# Designing a nanobody against PurS

The target is phosphoribosylformylglycinamidine synthase subunit PurS from a Saprospiraceae bacterium.

Target sequence: MKQFLASIDIMPHKELLDPQGKTVARNMDHMDLHGISDVRVGKHIEVKFEAADEKSADKIIHDACQKLLTNVITETYTFQITSA

Starting nanobody, numbered sequentially like the target: QVQLQESGGGLVQAGGSLRLSCAASGRTDSLYLMGWFRKAPGKEREFVAAIALFGDAIYYADSVKGRFAFSRDNAKNTVYLQMNSLKPEDTAVYYCVASDRYSNDPGDPELYDYWGQGTQVTVSS

Here is the predicted structure of the unmutated complex.
């Protein structure tokens, strides 16, 4: 079994409203941070795990994203896996 | 470093076909995605198609769906774009692209770290 680290970024779909981002942008103006045209908020998830090889590691993370870590209807994800 | 080399561009009449090829070299073992973007004069870069290098997922822009077919060699270092029923609006420089990150939304040009030099496709009316 090999050790892996997955780095996963999850964002709302670009076409969907991001209420958290709108709230942050509004609060920036209240804090005298002007000129902000947009704010979008996502998640970064790091997963340390074991797998037999790189192909099985890819499948584990893809399945985790599809089944648990994201709502693929409302979110996009990217990931990269490195040996730990 | 990954290097991408396109080929297969040219001049064709409307309704015709072309097949683009892209060969990847260098450190290709970390690639998750390969694909194609295009740029027409005066327009932004446009996503055309992408393939995940694990699994069988292929993605197409709506404007080419049903007309273009993306495939890859079993060696995984070369991908092809079969372009059928070509229209004048398909005229553009076509860029092969690759990423060492997987995404379920491969239409974002910022996803791709590696870009080829481009091959010109011209469709005459």
């Amino acid at each position: 079994m090999k050790q892996f680290l997955a780095s996963i970024d999850i964002m709302p779909h670009k076409e969907l409203l991001d209420p958290q981002g709108k709230t942050v942008a509004r609060n920036m103006d209240h804090m005298d941070l002007h000129g902000i045209s947009d704010v979008r908020v996502g998640k970064h998830i790091e997963v340390k795990f074991e797998a037999a090889d790189e192909k099985s590691a890819d499948k584990i993370i893809h399945d985790a994203c599809q089944k648990l870590l994201t709502n693929v209807i409302t979110e996009t994800y990217t990931f990269q896996i490195t040996s730990a | 470093q990954v290097q991408l080399q396109e080929s297969g561009g040219g001049l064709v009449q409307a309704g015709g076909s072309l097949r683009l090829s892209c060969a990847a070299s260098g450190r290709t073992d970390s690639l998750y995605l390969m694909g194609w973007f295009r740029k027409a004069p005066g327009k932004e870069r446009e996503f055309v198609a992408a393939i995940a290098l694990f699994g069988d997922a292929i993605y197409y822009a709506d404007s080419v769906k049903g007309r273009f077919a993306f495939s890859r060699d079993n060696a995984k270092n070369t991908v092809y774009l079969q372009m059928n029923s070509l229209k004048p609006e398909d005229t553009a420089v076509y860029y092969c692209v690759a990423s060492d990150r997987y995404s379920n939304d491969p239409g974002d040009p910022e996803l791709y770290d590696y870009w080829g030099q481009g091959t010109q496709v011209t469709v005459s009316s």

The structures and binding outcomes here are all computed predictions, with no measurements behind them.

## The binder's CDR loops

The first mutant carries A57S in CDR2, and the predicted outcome is better binding. Neither alanine nor serine makes lasting contact with the target, and binder Ser103 stops resting against target Thr78, so the contacts don't explain the gain. This mutant becomes the parent sequence, the best design so far and the base for further mutations.

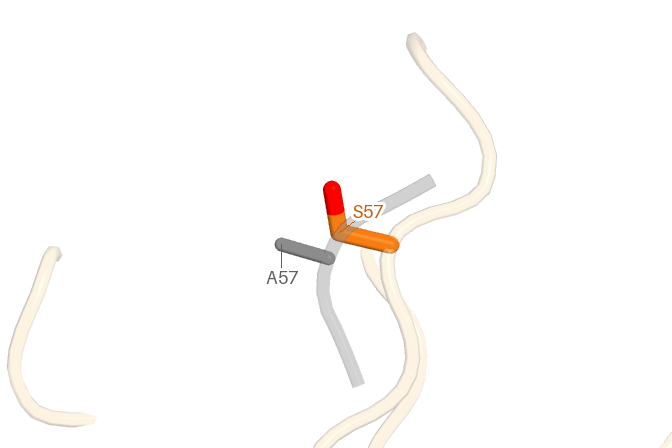
A57S, with the old side chain gray and the new one orange; target residues, blue in close-ups, are too distant to appear. The close-ups each come from a single predicted structure, whose polar contacts are dashed; the text goes by what most predictions agree on, which may be fewer bonds.

Together, Y32R, D100K and Y102R are expected to improve binding. In CDR1, Tyr32 lay against target Asp58, Phe79 and Gln80, whereas Arg32 forms a salt bridge with target Glu54. In CDR3, Arg102 gives up tyrosine's contact with target Tyr77 but adds a salt bridge to Asp58 and a hydrogen bond to His62. Binder position 100 only grazes the target either way, while binder Phe54 trades target His62 and Phe79 for Glu54 and Lys55.

Positive side chains plausibly suit the acidic Glu54 and Asp58 on the target's helix, though no single mutation can take the credit. All three join the parent sequence.

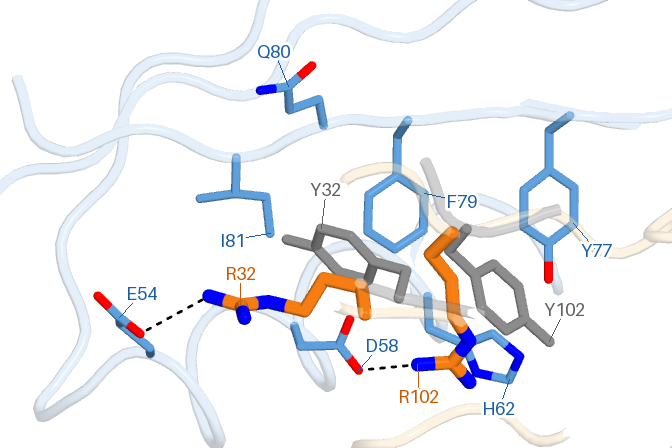
Y102R and Y32R beside target Glu54, Asp58, His62, Tyr77 and Phe79.

Incorporating L33Q in CDR1 and Y112F in CDR3 is predicted to boost affinity. Neither position engages the target consistently before or after, leaving the gain unexplained. Both mutations are carried forward.

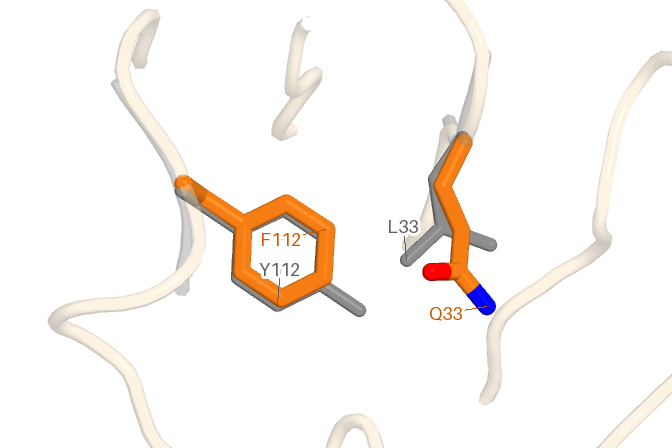
L33Q and Y112F, with no target residue near enough to draw.

## Around the target's helix

With F54V in CDR2, modelled binding goes down sharply. The binder's Phe54 lies against target Glu54, Lys55 and Asp58, and valine keeps only Lys55 and Asp58. A broad ring probably covers the carbon-rich stems of these charged residues better than a short, branched side chain can. The parent sequence keeps Phe54.

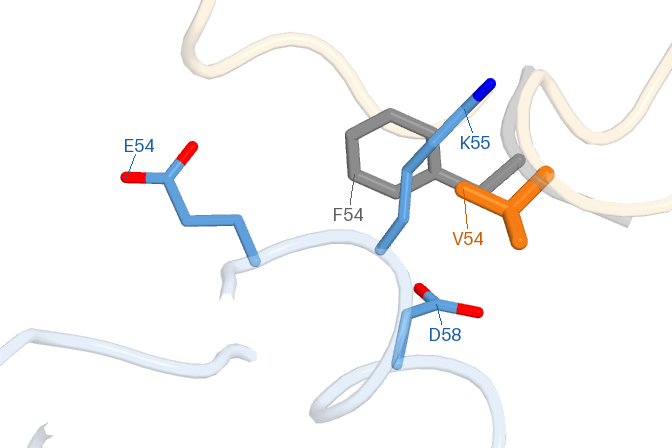
F54V against target Glu54, Lys55 and Asp58.

According to the prediction, the mutant with R32Y, S103R and D108T binds far worse than the parent sequence. It replaces the arginine paired with target Glu54, the serine hydrogen-bonded to target Tyr77 and Thr78, and an aspartate that brushes target Lys14. The mutant cannot be placed reliably on the target, so its new contacts are unknown.

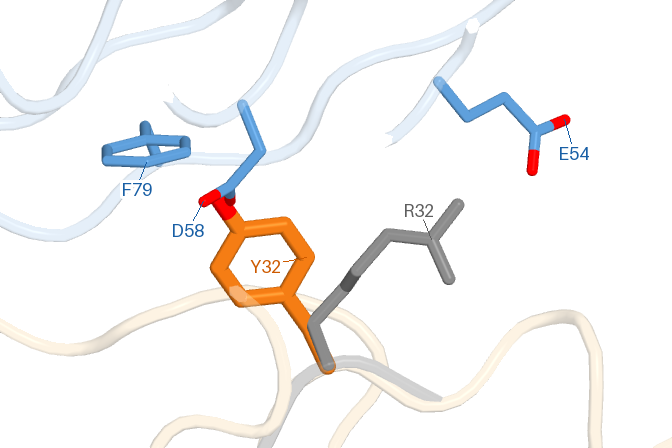
R32Y laid onto the earlier design's pose, near target Glu54, Asp58 and Phe79.

Judged against the parent sequence, F54K with R102W gives much weaker predicted binding. Binder Lys54 forms a salt bridge with target Glu54 but loses contact with Lys55. Binder Trp102 covers target His62, Tyr77 and Phe79 without arginine's bonds to Asp58 and His62. Binder Arg32 picks up target Asp58 and Ile81, but the new contacts apparently cannot repay the losses.

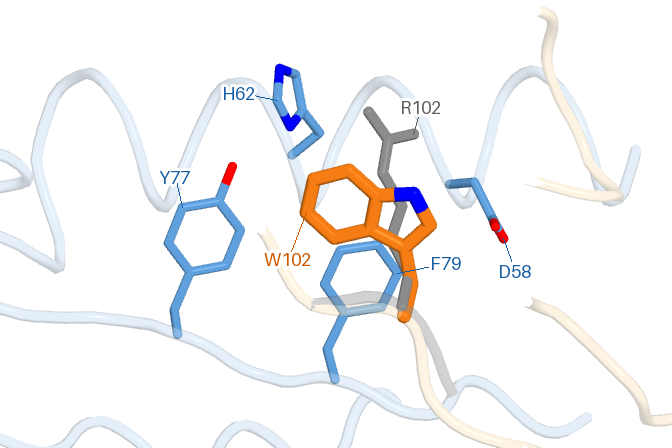
R102W among target Asp58, His62, Tyr77 and Phe79.

The next mutant combines R32V and S103V, and the computed outcome is a steep decline in binding. Valine has neither the charge that paired with target Glu54 nor serine's hydroxyl for bonding to the target's strand. Those losses may matter, but the modelled complex is too uncertain to show what the valines do.

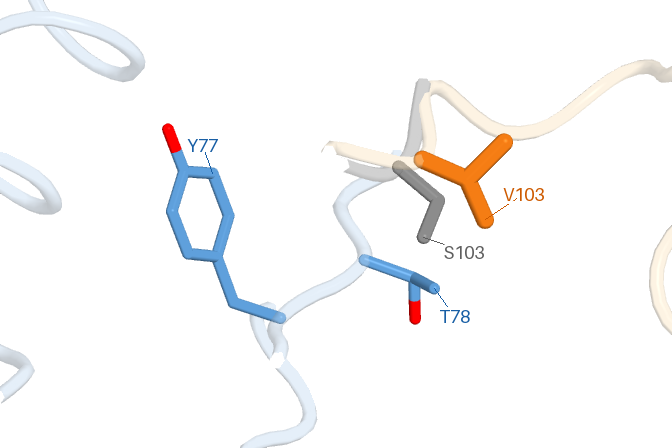
S103V beside target Tyr77 and Thr78.

R102M alone is expected to weaken binding greatly. Methionine retains the backbone hydrogen bond and packing with target Phe79, but loses the salt bridge to Asp58 and all contact with His62. Binder Arg32 gains a bridge to target Asp58, while binder Phe54 slips off target Glu54. A long, flexible side chain seems insufficient at position 102 without arginine's charged, hydrogen-bonding tip.

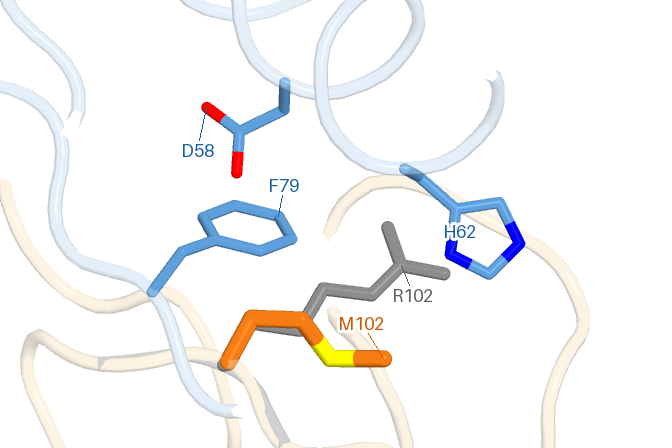
R102M with target Asp58, His62 and Phe79.

Incorporating R32T and F54Y is predicted to reduce affinity. Binder Thr32 has no stable partner, and binder Tyr54 rests on target Lys55 and Asp58 only. Both positions thus let go of target Glu54, even though an aromatic ring is preserved. Their shares of the decline cannot be separated.

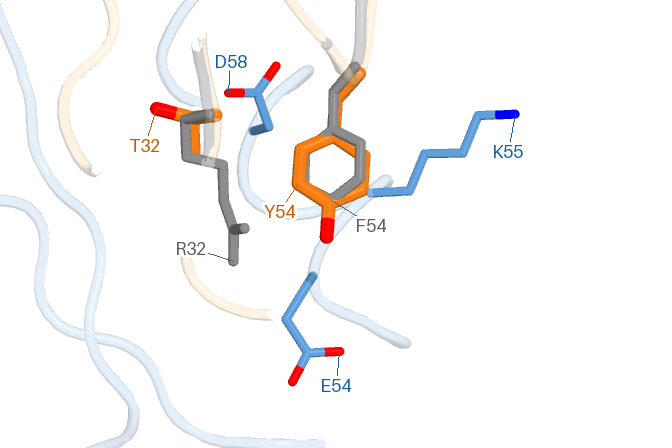
F54Y and R32T near target Glu54, Lys55 and Asp58.

With F54Q, G55N and R102T, computed binding falls a long way. Binder Gln54 touches only target Asp58, and binder Asn55 merely skims Asp58 and His62, where glycine had no lasting contact. Binder Thr102 holds target Phe79 but loses arginine's links to the helix, so a thinner grip there is a likely cause.

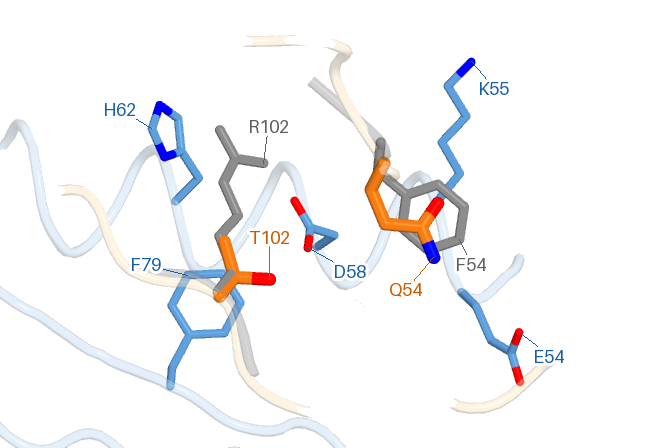
R102T and F54Q with target Glu54, Lys55, Asp58, His62 and Phe79.

The prediction has the mutant carrying F54G, G55K and R102Y binding far worse than the parent sequence. Glycine removes the ring that covered the helix, although the binder's new Lys55 leans on target His62. Binder Tyr102 meets target His62, Tyr77 and Phe79 but cannot form a salt bridge. Binder Arg32 takes over target Asp58, and binder Ser103 loses its bond to the Tyr77 backbone.

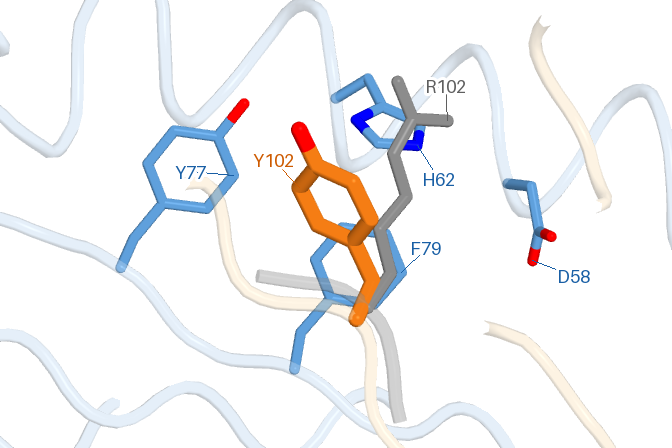
R102Y among target Asp58, His62, Tyr77 and Phe79.

Compared with the parent sequence, R102V brings greatly diminished predicted binding. Like methionine, valine keeps target Phe79 and abandons Asp58 and His62. Binder Arg32 again bridges to Asp58, which suggests that pairing this acid from elsewhere is no substitute for Arg102.

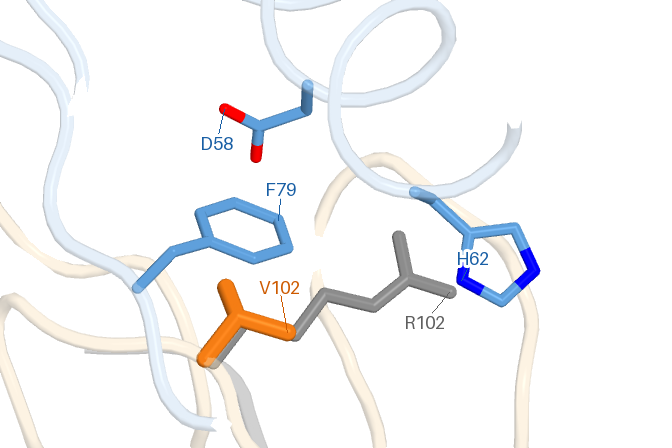
R102V beside target Asp58, His62 and Phe79.

## The target's strand and the neighbouring helix

Another mutant introduces D29F and S103G, and the predicted result is a decline in binding. In CDR1, Asp29 grazed target Glu54, while Phe29 finds no regular partner. Binder Gly103 loses serine's hydrogen bonds to target Thr78 and the Tyr77 backbone. A looser hold on the strand may outweigh binder Arg32's new contacts with target Asp58 and Ile81, though either mutation could contribute.

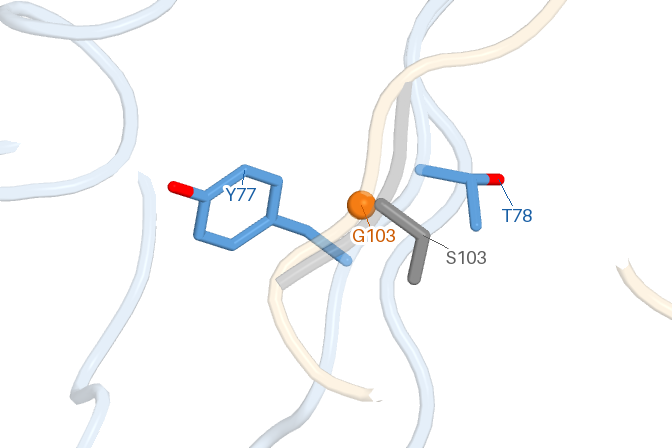
S103G next to target Tyr77 and Thr78.

R32Y and R102Y together are expected to weaken binding substantially. Both restored tyrosines lie against target Phe79, and Tyr32 hydrogen-bonds to Asp58, but the arginines' salt bridges to the helix disappear. Binder Ser103 also loses its hydrogen bonds, while binder Arg101 gains bonds to target Asp9 and Thr78. Because binder Lys100 is still present, this mutant supports the value of the arginine pair itself.

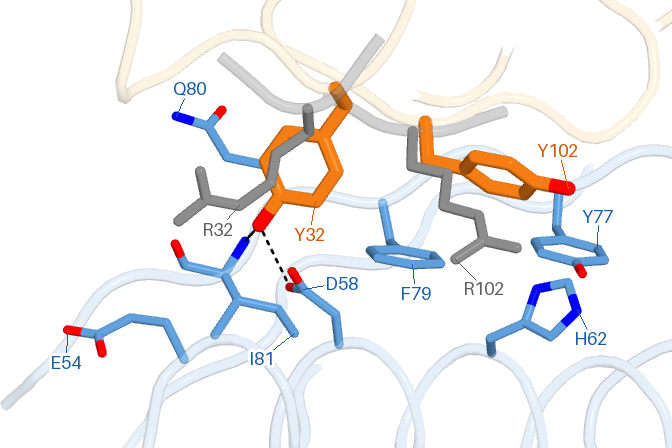
R102Y and R32Y with target Glu54, Asp58, His62, Tyr77 and Phe79.

Incorporating R101I, R102S and D108S in CDR3 cuts modelled affinity sharply. Binder Arg101 stretched along target Thr78, Phe79 and Gln80, whereas isoleucine meets only Thr78. Binder Ser102 hydrogen-bonds to target Asp58 but lacks the positive charge and the reach to His62. Position 108 still just brushes target Lys14, so the shorter side chains at 101 and 102 are the likelier causes.

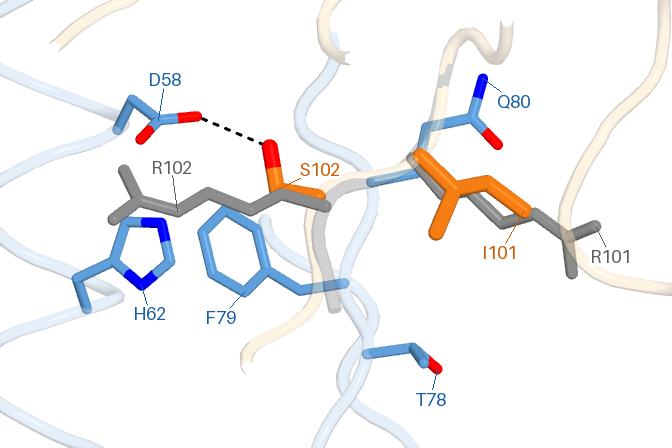
R102S and R101I with target Asp58, His62, Thr78, Phe79 and Gln80.

With F54N, predicted binding goes down. Asparagine loses target Glu54 but stays against Lys55 and Asp58, adding hydrogen bonds to the Lys55 backbone and to Asp58. These may explain why it costs less than valine did, while still falling short of phenylalanine's broad contact.

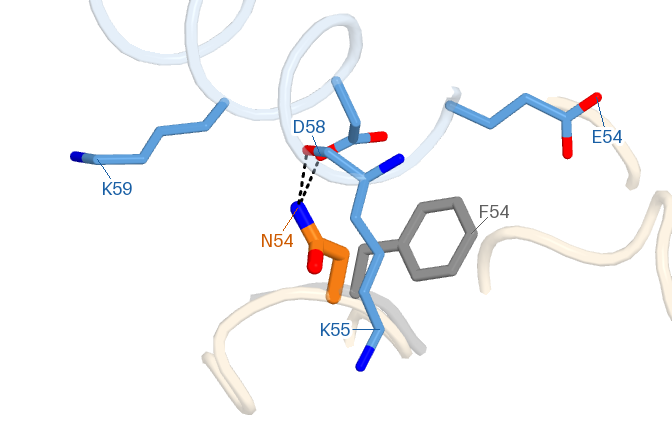
F54N against target Glu54, Lys55, Asp58 and Lys59.

## Farther along CDR3

According to the prediction, the N104Q mutant binds worse than the parent sequence. Glutamine preserves the packing and backbone pairing with target Tyr77, but asparagine's additional hydrogen bond to that backbone is lost, as is the one from binder Ser103. An extra methylene probably pushes the amide out of position.

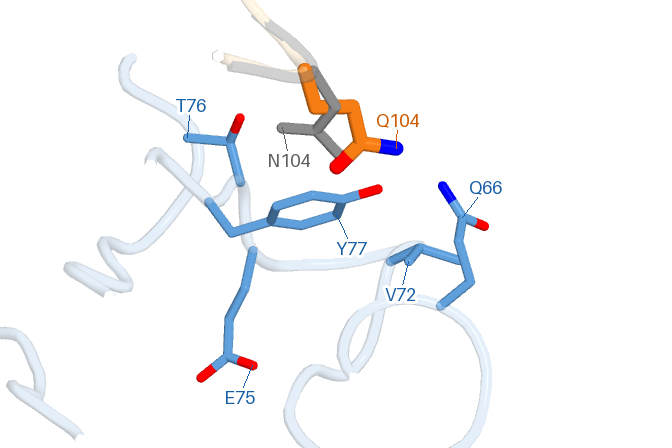
N104Q near target Gln66, Val72, Glu75, Thr76 and Tyr77.

Judged against the parent sequence, D108I leaves computed binding about the same. Aspartate made only glancing contact with Lys14 in a target loop, and isoleucine makes none that lasts, so this charge pairing seems to contribute little. The mutation is not kept.

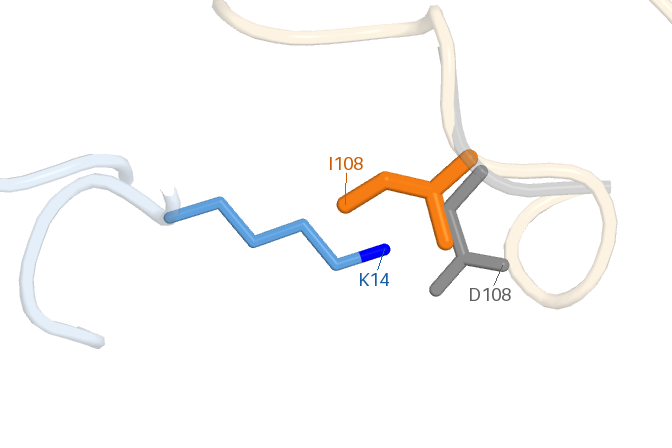
D108I near target Lys14.

## What PurS wants from a binder

The best design carries Y32R, L33Q, A57S, D100K, Y102R and Y112F. It is predicted to bind far better than the starting nanobody, with a confidently modelled interface.

Final sequence: QVQLQESGGGLVQAGGSLRLSCAASGRTDSLRQMGWFRKAPGKEREFVAAIALFGDSIYYADSVKGRFAFSRDNAKNTVYLQMNSLKPEDTAVYYCVASKRRSNDPGDPELFDYWGQGTQVTVSS

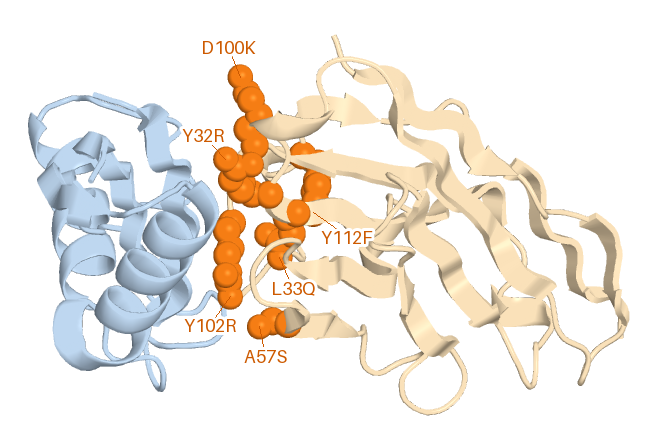
The final complex, with the target pale blue, the binder pale orange and side chains that differ from the start as orange spheres.

The predictions favor a binder that holds the target's helix and strand together. Binder position 102 does both, and prefers an arginine that bonds to target Asp58 and His62 while its backbone pairs with Phe79. At binder position 54, they favor phenylalanine spread over target Glu54, Lys55 and Asp58. Binder Arg32 adds a positive partner for Glu54, although it is never mutated alone.

Along the strand, the favored arrangement has a long Arg101 over target Thr78 to Gln80, small polar Ser103 and Asn104 bonding to the Tyr77 backbone, and Asp105 against Thr76. Of these binder residues, only Asn104 is tested individually. Position 108 looks tolerant, and mutations outside the contact surface can help for reasons the contacts don't reveal.

The predictions argue against uncharged replacements for binder Arg102, smaller side chains in place of Phe54, and a longer amide at 104, and they suggest that a new salt bridge elsewhere will not make up for losing these contacts.